Fitting a nanobody to an S24 family peptidase

How can one binder suit a surface that mixes charged and polar loop residues with hydrophobic side chains on neighbouring strands? Covering nonpolar groups is favorable, but burying polar ones is costly unless they find new partners. That is the problem posed by this site on an S24 family peptidase from Glutamicibacter sp.

Target sequence: LIVDRSIQPRDGHVVIAVIDGEMTVKRLSTSPTGVVLKAENPDYPDLHVAELSDFRVWGVATTCLHHLN

Starting nanobody: QVQLVESGGGLVQPGGSLRLSCAASGSISSLNIRGWYRQAPGKQRELVAHINSNGGTYYADSVKGRFTISRDNAKNTVYLQMNSLKPEDTAVYYCNERGFRYDSSSRSWDWGKPSWGQGTQVTVSS

Predicted structure:
Amino acid sequence: LIVDRSIQPRDGHVVIAVIDGEMTVKRLSTSPTGVVLKAENPDYPDLHVAELSDFRVWGVATTCLHHLN
Amino acid sequence: QVQLVESGGGLVQPGGSLRLSCAASGSISSLNIRGWYRQAPGKQRELVAHINSNGGTYYADSVKGRFTISRDNAKNTVYLQMNSLKPEDTAVYYCNERGFRYDSSSRSWDWGKPSWGQGTQVTVSS
Repeated sequence: LIVDRSIQPRDGHVVIAVIDGEMTVKRLSTSPTGVVLKAENPDYPDLHVAELSDFRVWGVATTCLHHLN
Repeated sequence: QVQLVESGGGLVQPGGSLRLSCAASGSISSLNIRGWYRQAPGKQRELVAHINSNGGTYYADSVKGRFTISRDNAKNTVYLQMNSLKPEDTAVYYCNERGFRYDSSSRSWDWGKPSWGQGTQVTVSS
């Protein structure tokens, strides 16, 4: 995963999110009521940004390295 | 910083219409949520409508079918068309904006607090 820290986060970007001090990879998605962070695993619930106490984007993913094994 | 200026409020009779405008200036991120809220005297500020940067909309149940939010990206302006106005719509109407802002101290993009306008009074009375 190659990350560009100079890109402003936009709808649909995969980002390195910082939530309560912990880094995690999420996709930004827009709903009419706010911003949602989506996990790749559908078993995990969407996180609604309005409900988070501390949310920042550290960087935007620009390249995904395929798993070779 | 984003600065927001509301206009278009006033006194109108029940059943009448008003169109509110919210002009934004400053550094507006491409991913943003623009909204209208209202606050009547002695009551909590309540959501009226949101519009996202992709054009998706949301309305409070109390205004569905009567109010329409829209945006003109070329003018950085959001509108609230208010039809079939009722006395209970009387309030100060505020627009807001929320988006990412770069924070040099954390070296990250902060989904910070909303920017708010100063409000425009809407009064619905005979």

Every structure and binding outcome here is computed, not measured. Residues are numbered sequentially along each chain, without an antibody numbering scheme. Each design mutates the reference, the best binder so far, which is initially the starting nanobody.

1. Should serine 29 to aspartate (CDR1) with asparagine 52 to leucine (CDR2) be avoided? Not necessarily; the pair is predicted to be neutral, and the reference stays. Leu52 trades a hydrogen bond to the target's Ser31 backbone for packing against its Thr30 and Gly34. Asp29 only grazes the target, while the binder's Ser30 loses its hold on target Gln8 and Arg10. Gains and losses may cancel.

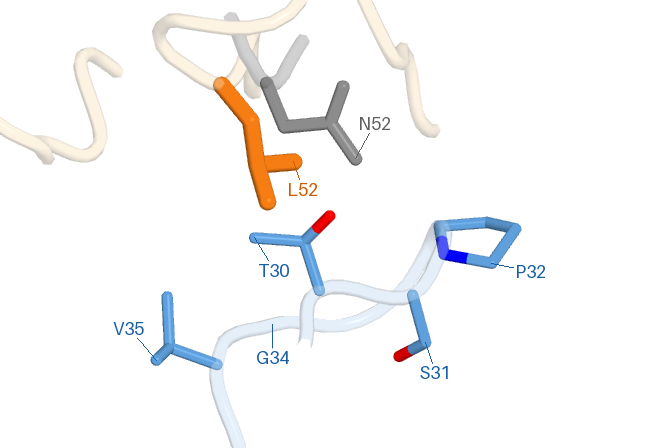
Asparagine 52 to leucine near target Thr30, Ser31 and Gly34, with the old side chain gray, the new one orange and target residues blue. Here and below, any dashes link polar atoms that lie close in one sampled model; some don't hold up in repeat predictions, and the text doesn't count them.

2. Consider serine 29 to glutamine, leucine 31 to valine and isoleucine 33 to methionine in CDR1, with tryptophan 109 to serine in CDR3. Do they raise, lower or preserve predicted binding? They lower it sharply, leaving no reliable model of the complex. In the reference, Trp109 lies against target Ile7, Gln8 and Pro9, a surface serine is too small to cover. That is a plausible cause, though the CDR1 mutations may contribute.

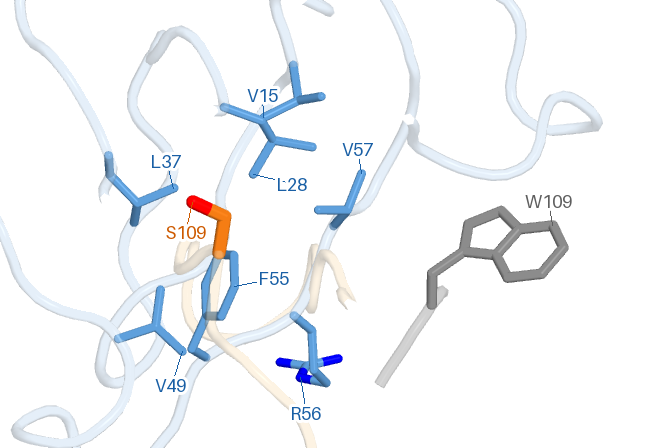
Tryptophan 109 to serine, laid onto the reference pose, with target Phe55, Arg56 and Val57.

3. What do tyrosine 58 to lysine (CDR2) and the CDR3 mutations arginine 107 to glycine, aspartate 110 to valine and tryptophan 111 to proline do to affinity? They are predicted to lower it greatly, and the binder cannot be placed with confidence. Trp111 ordinarily covers target Val35, Val49 and Phe55. Proline removes that large ring and constrains the backbone, but no mutation can be blamed individually.

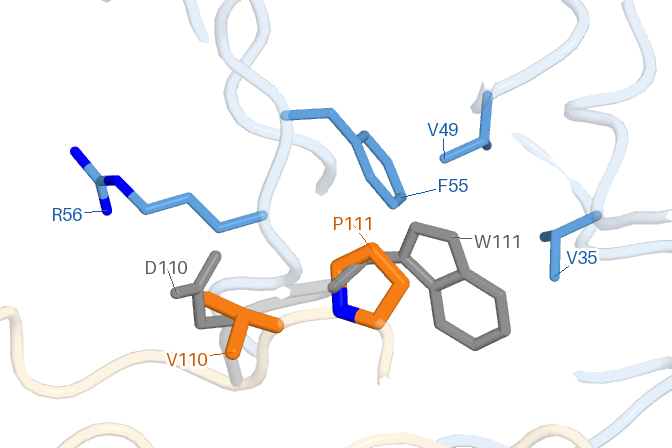
Tryptophan 111 to proline and aspartate 110 to valine beside target Val35, Val49, Phe55 and Arg56.

4. Does asparagine 52 to aspartate with glycine 56 to isoleucine, both in CDR2, tend to improve or spoil predicted binding? It seems to do neither, so neither mutation is kept. Asp52 hydrogen-bonds to target Thr30 instead of the Ser31 backbone. Ile56 reaches target Pro32, but the binder's Tyr58 leaves target Thr33, which suggests an even exchange.

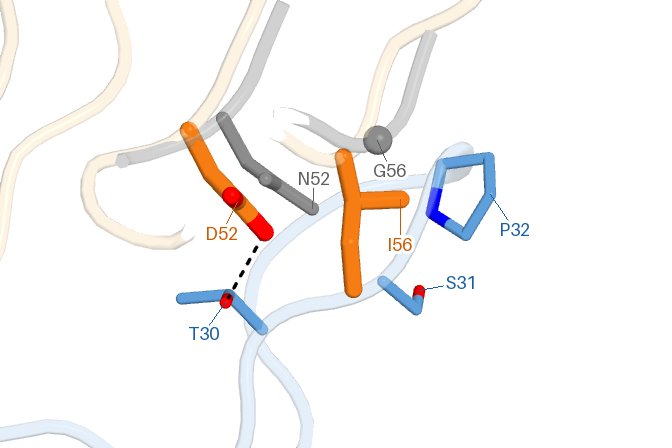
Asparagine 52 to aspartate and glycine 56 to isoleucine near target Thr30, Ser31 and Pro32.

5. Might leucine 31 to glutamate, glycine 56 to lysine, and the CDR3 mutations phenylalanine 100 to leucine and tyrosine 102 to threonine be expected to weaken binding? Yes, far poorer binding is expected, with no dependable pose. Glutamate puts a charge where Leu31 rests against target Arg10 and Asp11, and leucine shrinks a side chain touching target Pro9, Leu28, Phe55 and Val57. The effects cannot be separated.

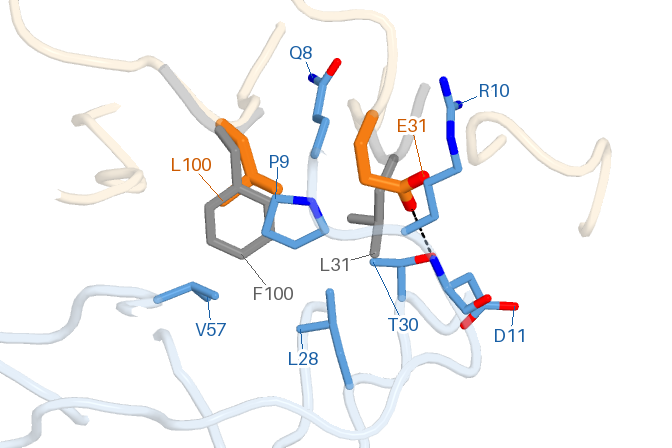
Leucine 31 to glutamate and phenylalanine 100 to leucine among target Pro9, Arg10, Asp11, Leu28 and Val57.

6. Is predicted binding better after serine 106 to aspartate in CDR3, or not? It is about unchanged, and the reference stands. Serine only brushes the target, whereas Asp106 forms a salt bridge with target Arg56 and a backbone hydrogen bond to target Arg5. These may barely repay the cost of taking charged groups out of water.

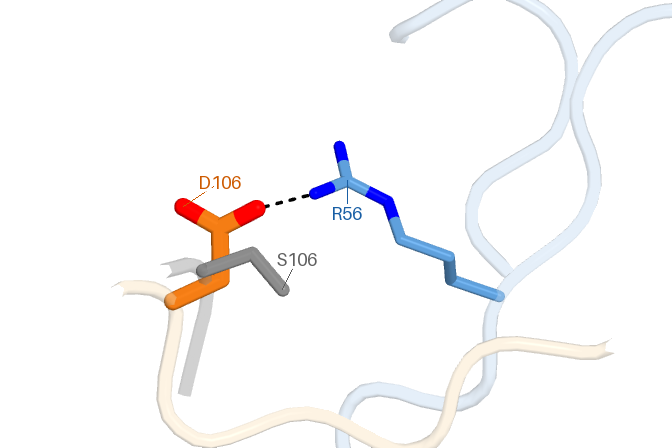
Serine 106 to aspartate beside target Arg56.

7. Should tyrosine 58 to serine be avoided? No, it boosts predicted binding, and this design becomes the reference. Tyrosine rests on target Pro32 and Thr33, while serine scarcely reaches them. The contacts do not explain the gain, though the ring may have been an awkward fit against this loop.

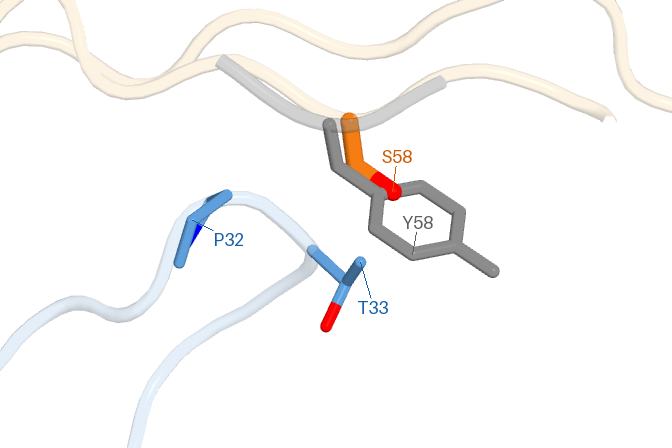
Tyrosine 58 to serine near target Pro32 and Thr33.

8. Consider tryptophan 109 to methionine. Does it raise, lower or preserve predicted binding? It lowers it. Met109 keeps the backbone hydrogen bond with target Val57 and still touches Pro9, but loses packing against Ile7, Gln8 and Val57 and the hydrogen bond to Ile7's backbone. A flexible hydrophobic chain apparently cannot replace the broad indole ring and its NH donor.

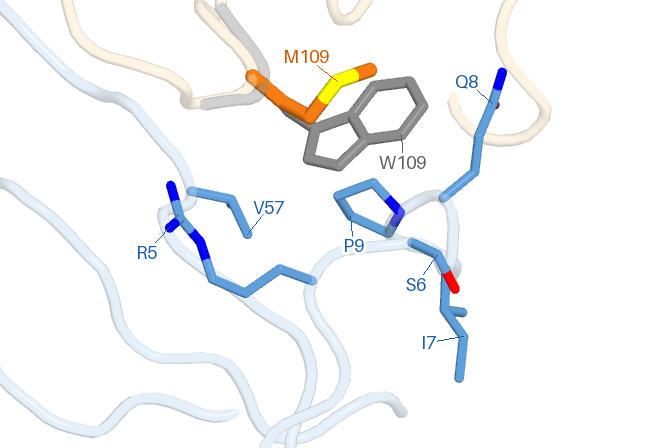
Tryptophan 109 to methionine beside target Ile7, Gln8, Pro9 and Val57.

9. What does tryptophan 111 to alanine do to predicted affinity? It lowers it drastically, and no credible complex emerges. A methyl group cannot span target Val35, Val49 and Phe55. Because the mutation comes alone, it marks Trp111 as a likely hydrophobic anchor.

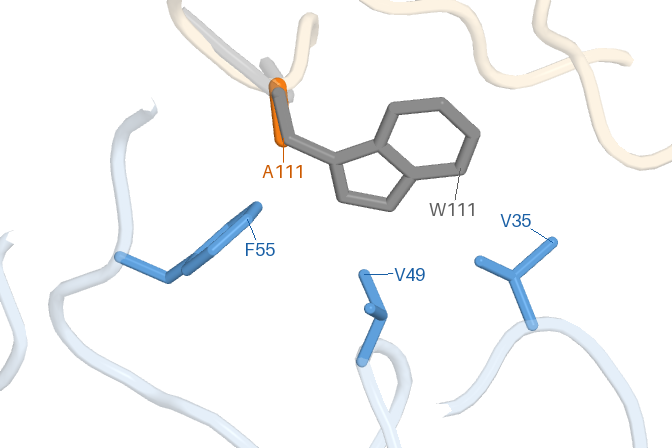
Tryptophan 111 to alanine facing target Val35, Val49 and Phe55.

10. Does serine 29 to aspartate, on its own, tend to improve or spoil predicted binding? It tends to spoil it. Asp29 gains a hydrogen bond to target Gln8, but the binder's Ser30 loses its backbone bond to that residue, and Trp109 loses its bond to target Ile7. The new contact seems to displace better ones, a cost that the different context of design 1 may have masked.

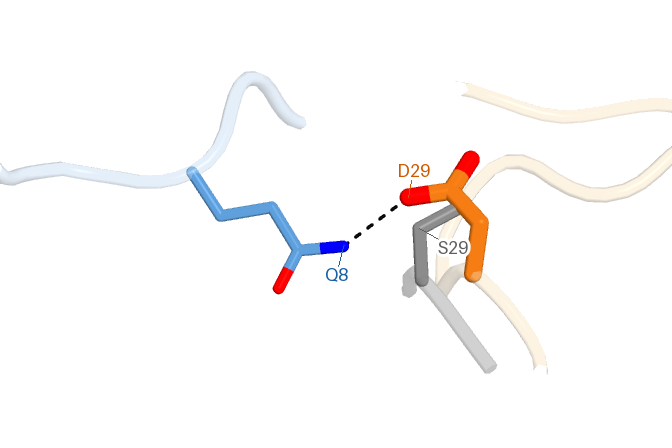
Serine 29 to aspartate beside target Gln8.

11. Might serine 108 to isoleucine with tryptophan 111 to leucine, both in CDR3, be expected to bind more poorly? Yes, much poorer binding is expected, without a trustworthy pose. Isoleucine cannot make Ser108's hydrogen bond to target Arg56, and leucine offers less surface than Trp111. Design 9 makes the missing tryptophan the likelier cause.

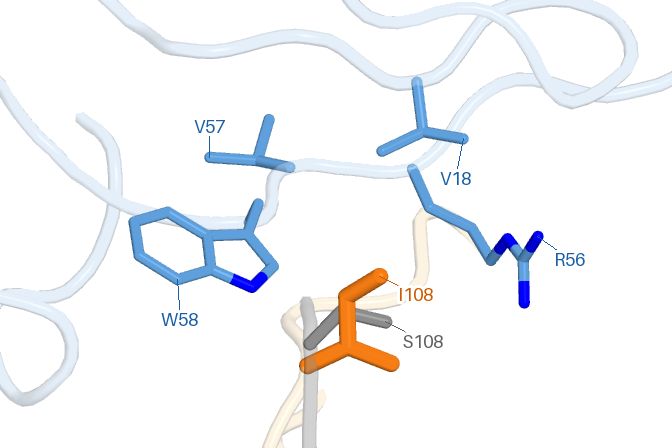
Serine 108 to isoleucine near target Arg56, Val57 and Trp58.

12. Is predicted binding better after serine 30 to arginine in CDR1, or not? It is essentially unchanged, so serine stays. The backbone bond to target Gln8 and packing against target Arg10 survive. Arg30 brings like charge close to Arg10, perhaps offset by a new salt bridge between the binder's Asp103 and target Arg56.

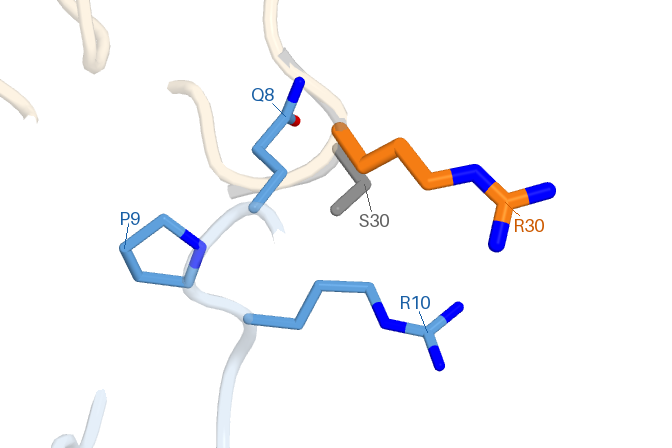
Serine 30 to arginine near target Gln8, Pro9 and Arg10.

13. Should asparagine 52 to arginine with phenylalanine 100 to tyrosine be avoided? Yes, predicted binding drops steeply, and no convincing pose remains. Arginine may crowd target Thr30 and Ser31, where Asn52 sits. Tyrosine adds a hydroxyl among nonpolar target Pro9, Leu28, Phe55 and Val57, where it may lack a partner. Either could be responsible.

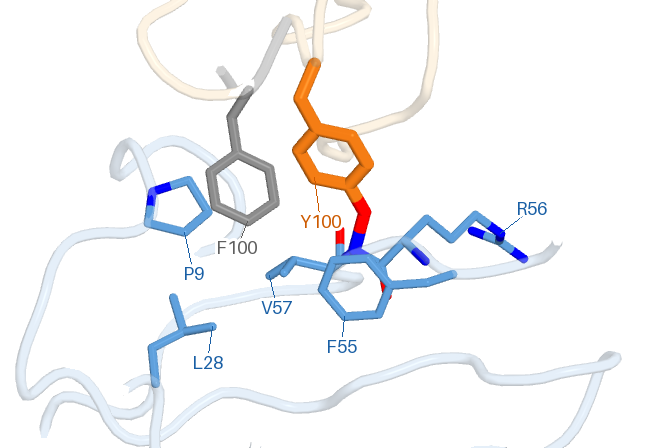
Phenylalanine 100 to tyrosine among target Pro9, Leu28, Phe55 and Val57.

14. Consider serine 108 to threonine. Does it raise, lower or preserve predicted binding? It raises it, giving a new reference. In place of serine's hydrogen bond to target Arg56, Thr108 packs along target Arg56, Val57 and Trp58. Its extra methyl probably fills space, and its branching may favor an extended backbone beside this strand.

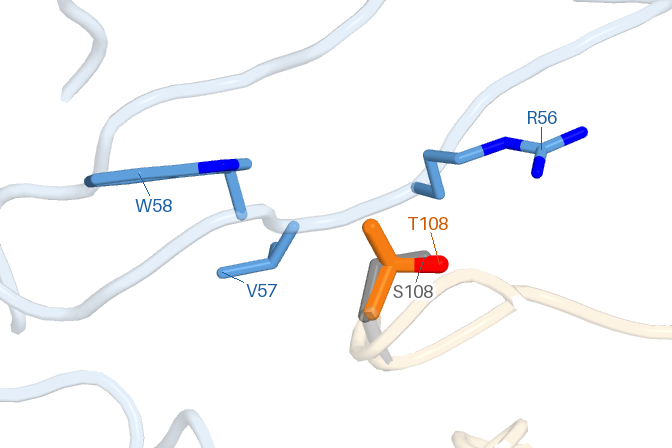
Serine 108 to threonine against target Arg56, Val57 and Trp58.

15. What does leucine 31 to phenylalanine do to predicted affinity? It lowers it. Phe31 keeps leucine's contacts with target Arg10, Asp11, Leu28 and Val35 and adds Thr30, but the binder's Asn54 loses its hydrogen bond to that threonine. With these neighbours, the ring may disturb CDR2.

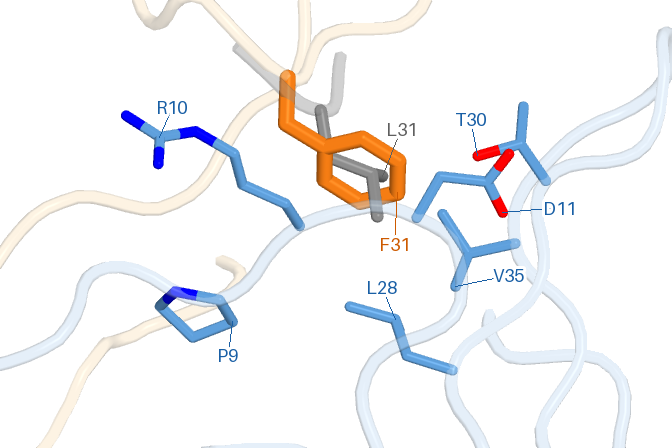
Leucine 31 to phenylalanine among target Arg10, Asp11, Leu28, Thr30 and Val35.

16. Does serine 30 to asparagine with asparagine 52 to glutamine tend to improve or spoil predicted binding? It tends to spoil it. Asn30 preserves the hydrogen bonding to target Gln8. Gln52, however, loses the bond to the target's Ser31 backbone and only skims its Thr33 and Gly34, while the binder's Asn54 releases target Asp11. The damage appears to lie in CDR2, though neither mutation is tested alone.

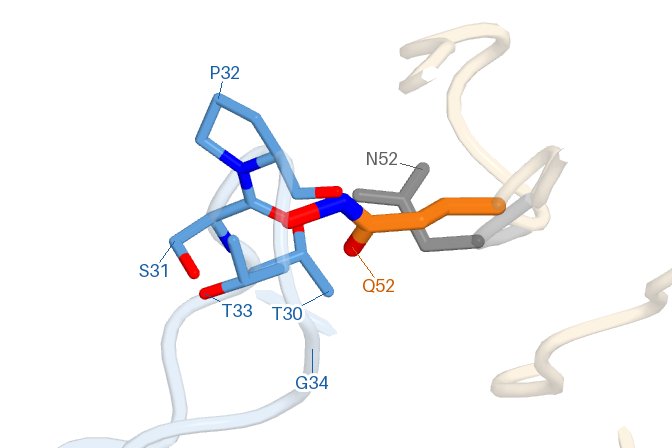
Asparagine 52 to glutamine near target Ser31, Thr33 and Gly34.

17. Might leucine 31 to phenylalanine, asparagine 52 to glutamine, phenylalanine 100 to leucine and aspartate 110 to valine together be expected to bind more poorly? No; they should bind better, and all enter the reference. Phe31 spreads over target Leu28, Ser29 and Thr30, while the smaller Leu100 withdraws from Leu28 but keeps Pro9, Phe55 and Val57. Gln52 hydrogen-bonds to the target's Thr30 backbone and packs from Thr30 to Pro32. Val110 gives up a salt bridge with target Arg56 but still rests against it. Each mutation has appeared in a poorer design, so the gain probably depends on the combination, perhaps with Leu100 making room for Phe31.

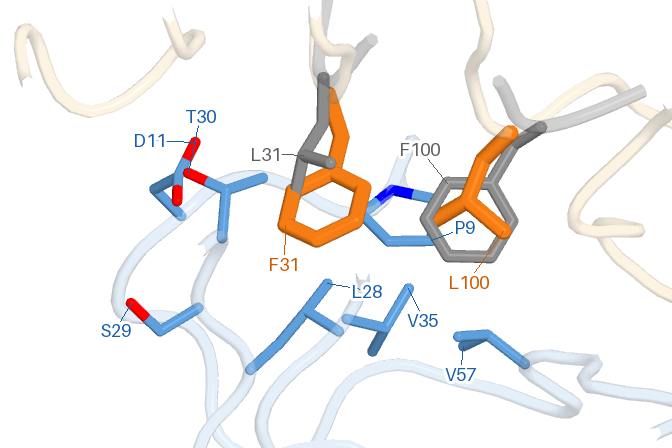
Leucine 31 to phenylalanine and phenylalanine 100 to leucine around target Pro9, Leu28, Thr30 and Val57.

18. Is predicted binding better after histidine 50 to threonine and serine 58 to methionine in CDR2, or not? Better, yes, and both join the reference. Thr50 retains the hydrogen bond to the target's Pro32 backbone and adds packing against that proline, which Met58 touches as serine did. The binder's Ile33 now reaches target Pro32 and Thr33, and its Asn54 backbone bonds to target Thr30. The pair seems to seat this target loop more closely.

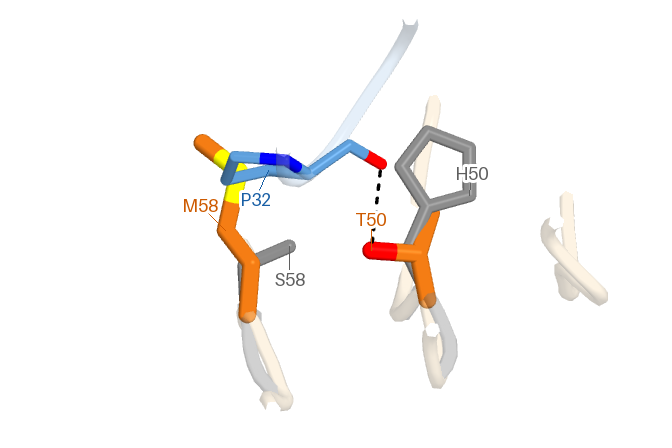
Histidine 50 to threonine and serine 58 to methionine around target Pro32.

19. Should phenylalanine 31 to isoleucine be avoided? Yes, predicted binding drops sharply. Ile31 keeps most of the ring's contacts but misses target Val35. The binder's Ser30 loses its hydrogen bond to target Arg10, and its Ile33 and Thr50 lose packing and a hydrogen bond, respectively, at target Pro32. An Asp103 salt bridge to target Arg56 does not compensate. Since leucine serves in earlier references, isoleucine's shape may matter more than the loss of aromaticity.

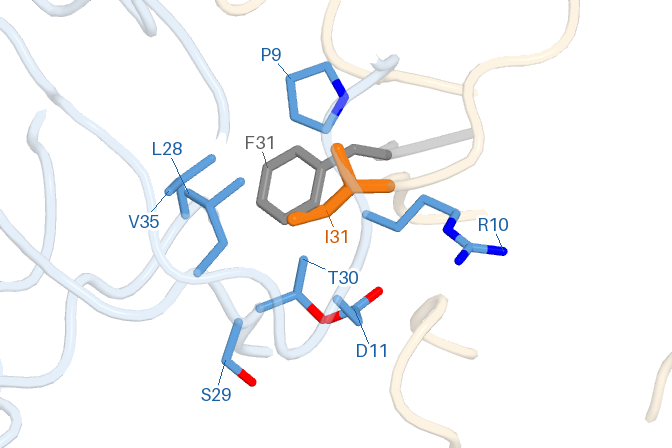
Phenylalanine 31 to isoleucine among target Arg10, Asp11, Leu28, Thr30 and Val35.

The best overall is design 18, which carries Phe31, Thr50, Gln52, Met58, Leu100, Thr108 and Val110. It has a confidently modelled interface and is predicted to bind far better than the starting nanobody.

Its sequence: QVQLVESGGGLVQPGGSLRLSCAASGSISSFNIRGWYRQAPGKQRELVATIQSNGGTMYADSVKGRFTISRDNAKNTVYLQMNSLKPEDTAVYYCNERGLRYDSSSRTWVWGKPSWGQGTQVTVSS

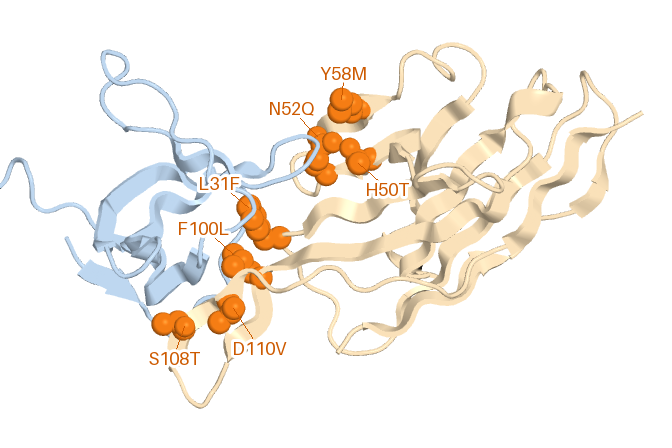
The whole final complex, with the target pale blue, the binder pale orange and side chains that differ from the start as orange spheres.

What does this target want from a binder? The predictions favor a CDR3 that hydrogen-bonds backbone to backbone with target Phe55 and Val57, with Trp109 over target Gln8 and Pro9 and Trp111 over target Val35 and Phe55. Between the tryptophans and just before them, Val110 and a small branched Thr108 lie against target Arg56. Binder positions 31 and 100 favor nonpolar side chains chosen together, with Phe31 and Leu100 in the best combination seen. Around the target's Thr30 to Pro32 stretch, the predictions favor Thr50, Gln52 and Met58 as a set, with polar Ser53 and Asn54 bonding to target Asp11.

They argue against shrinking either tryptophan, adding aspartate alone at binder position 29, or replacing Phe31 with isoleucine. Added charge brings no predicted gain in these designs, even when it forms a salt bridge, so shape and intact neighbouring hydrogen bonds appear to be the better guides.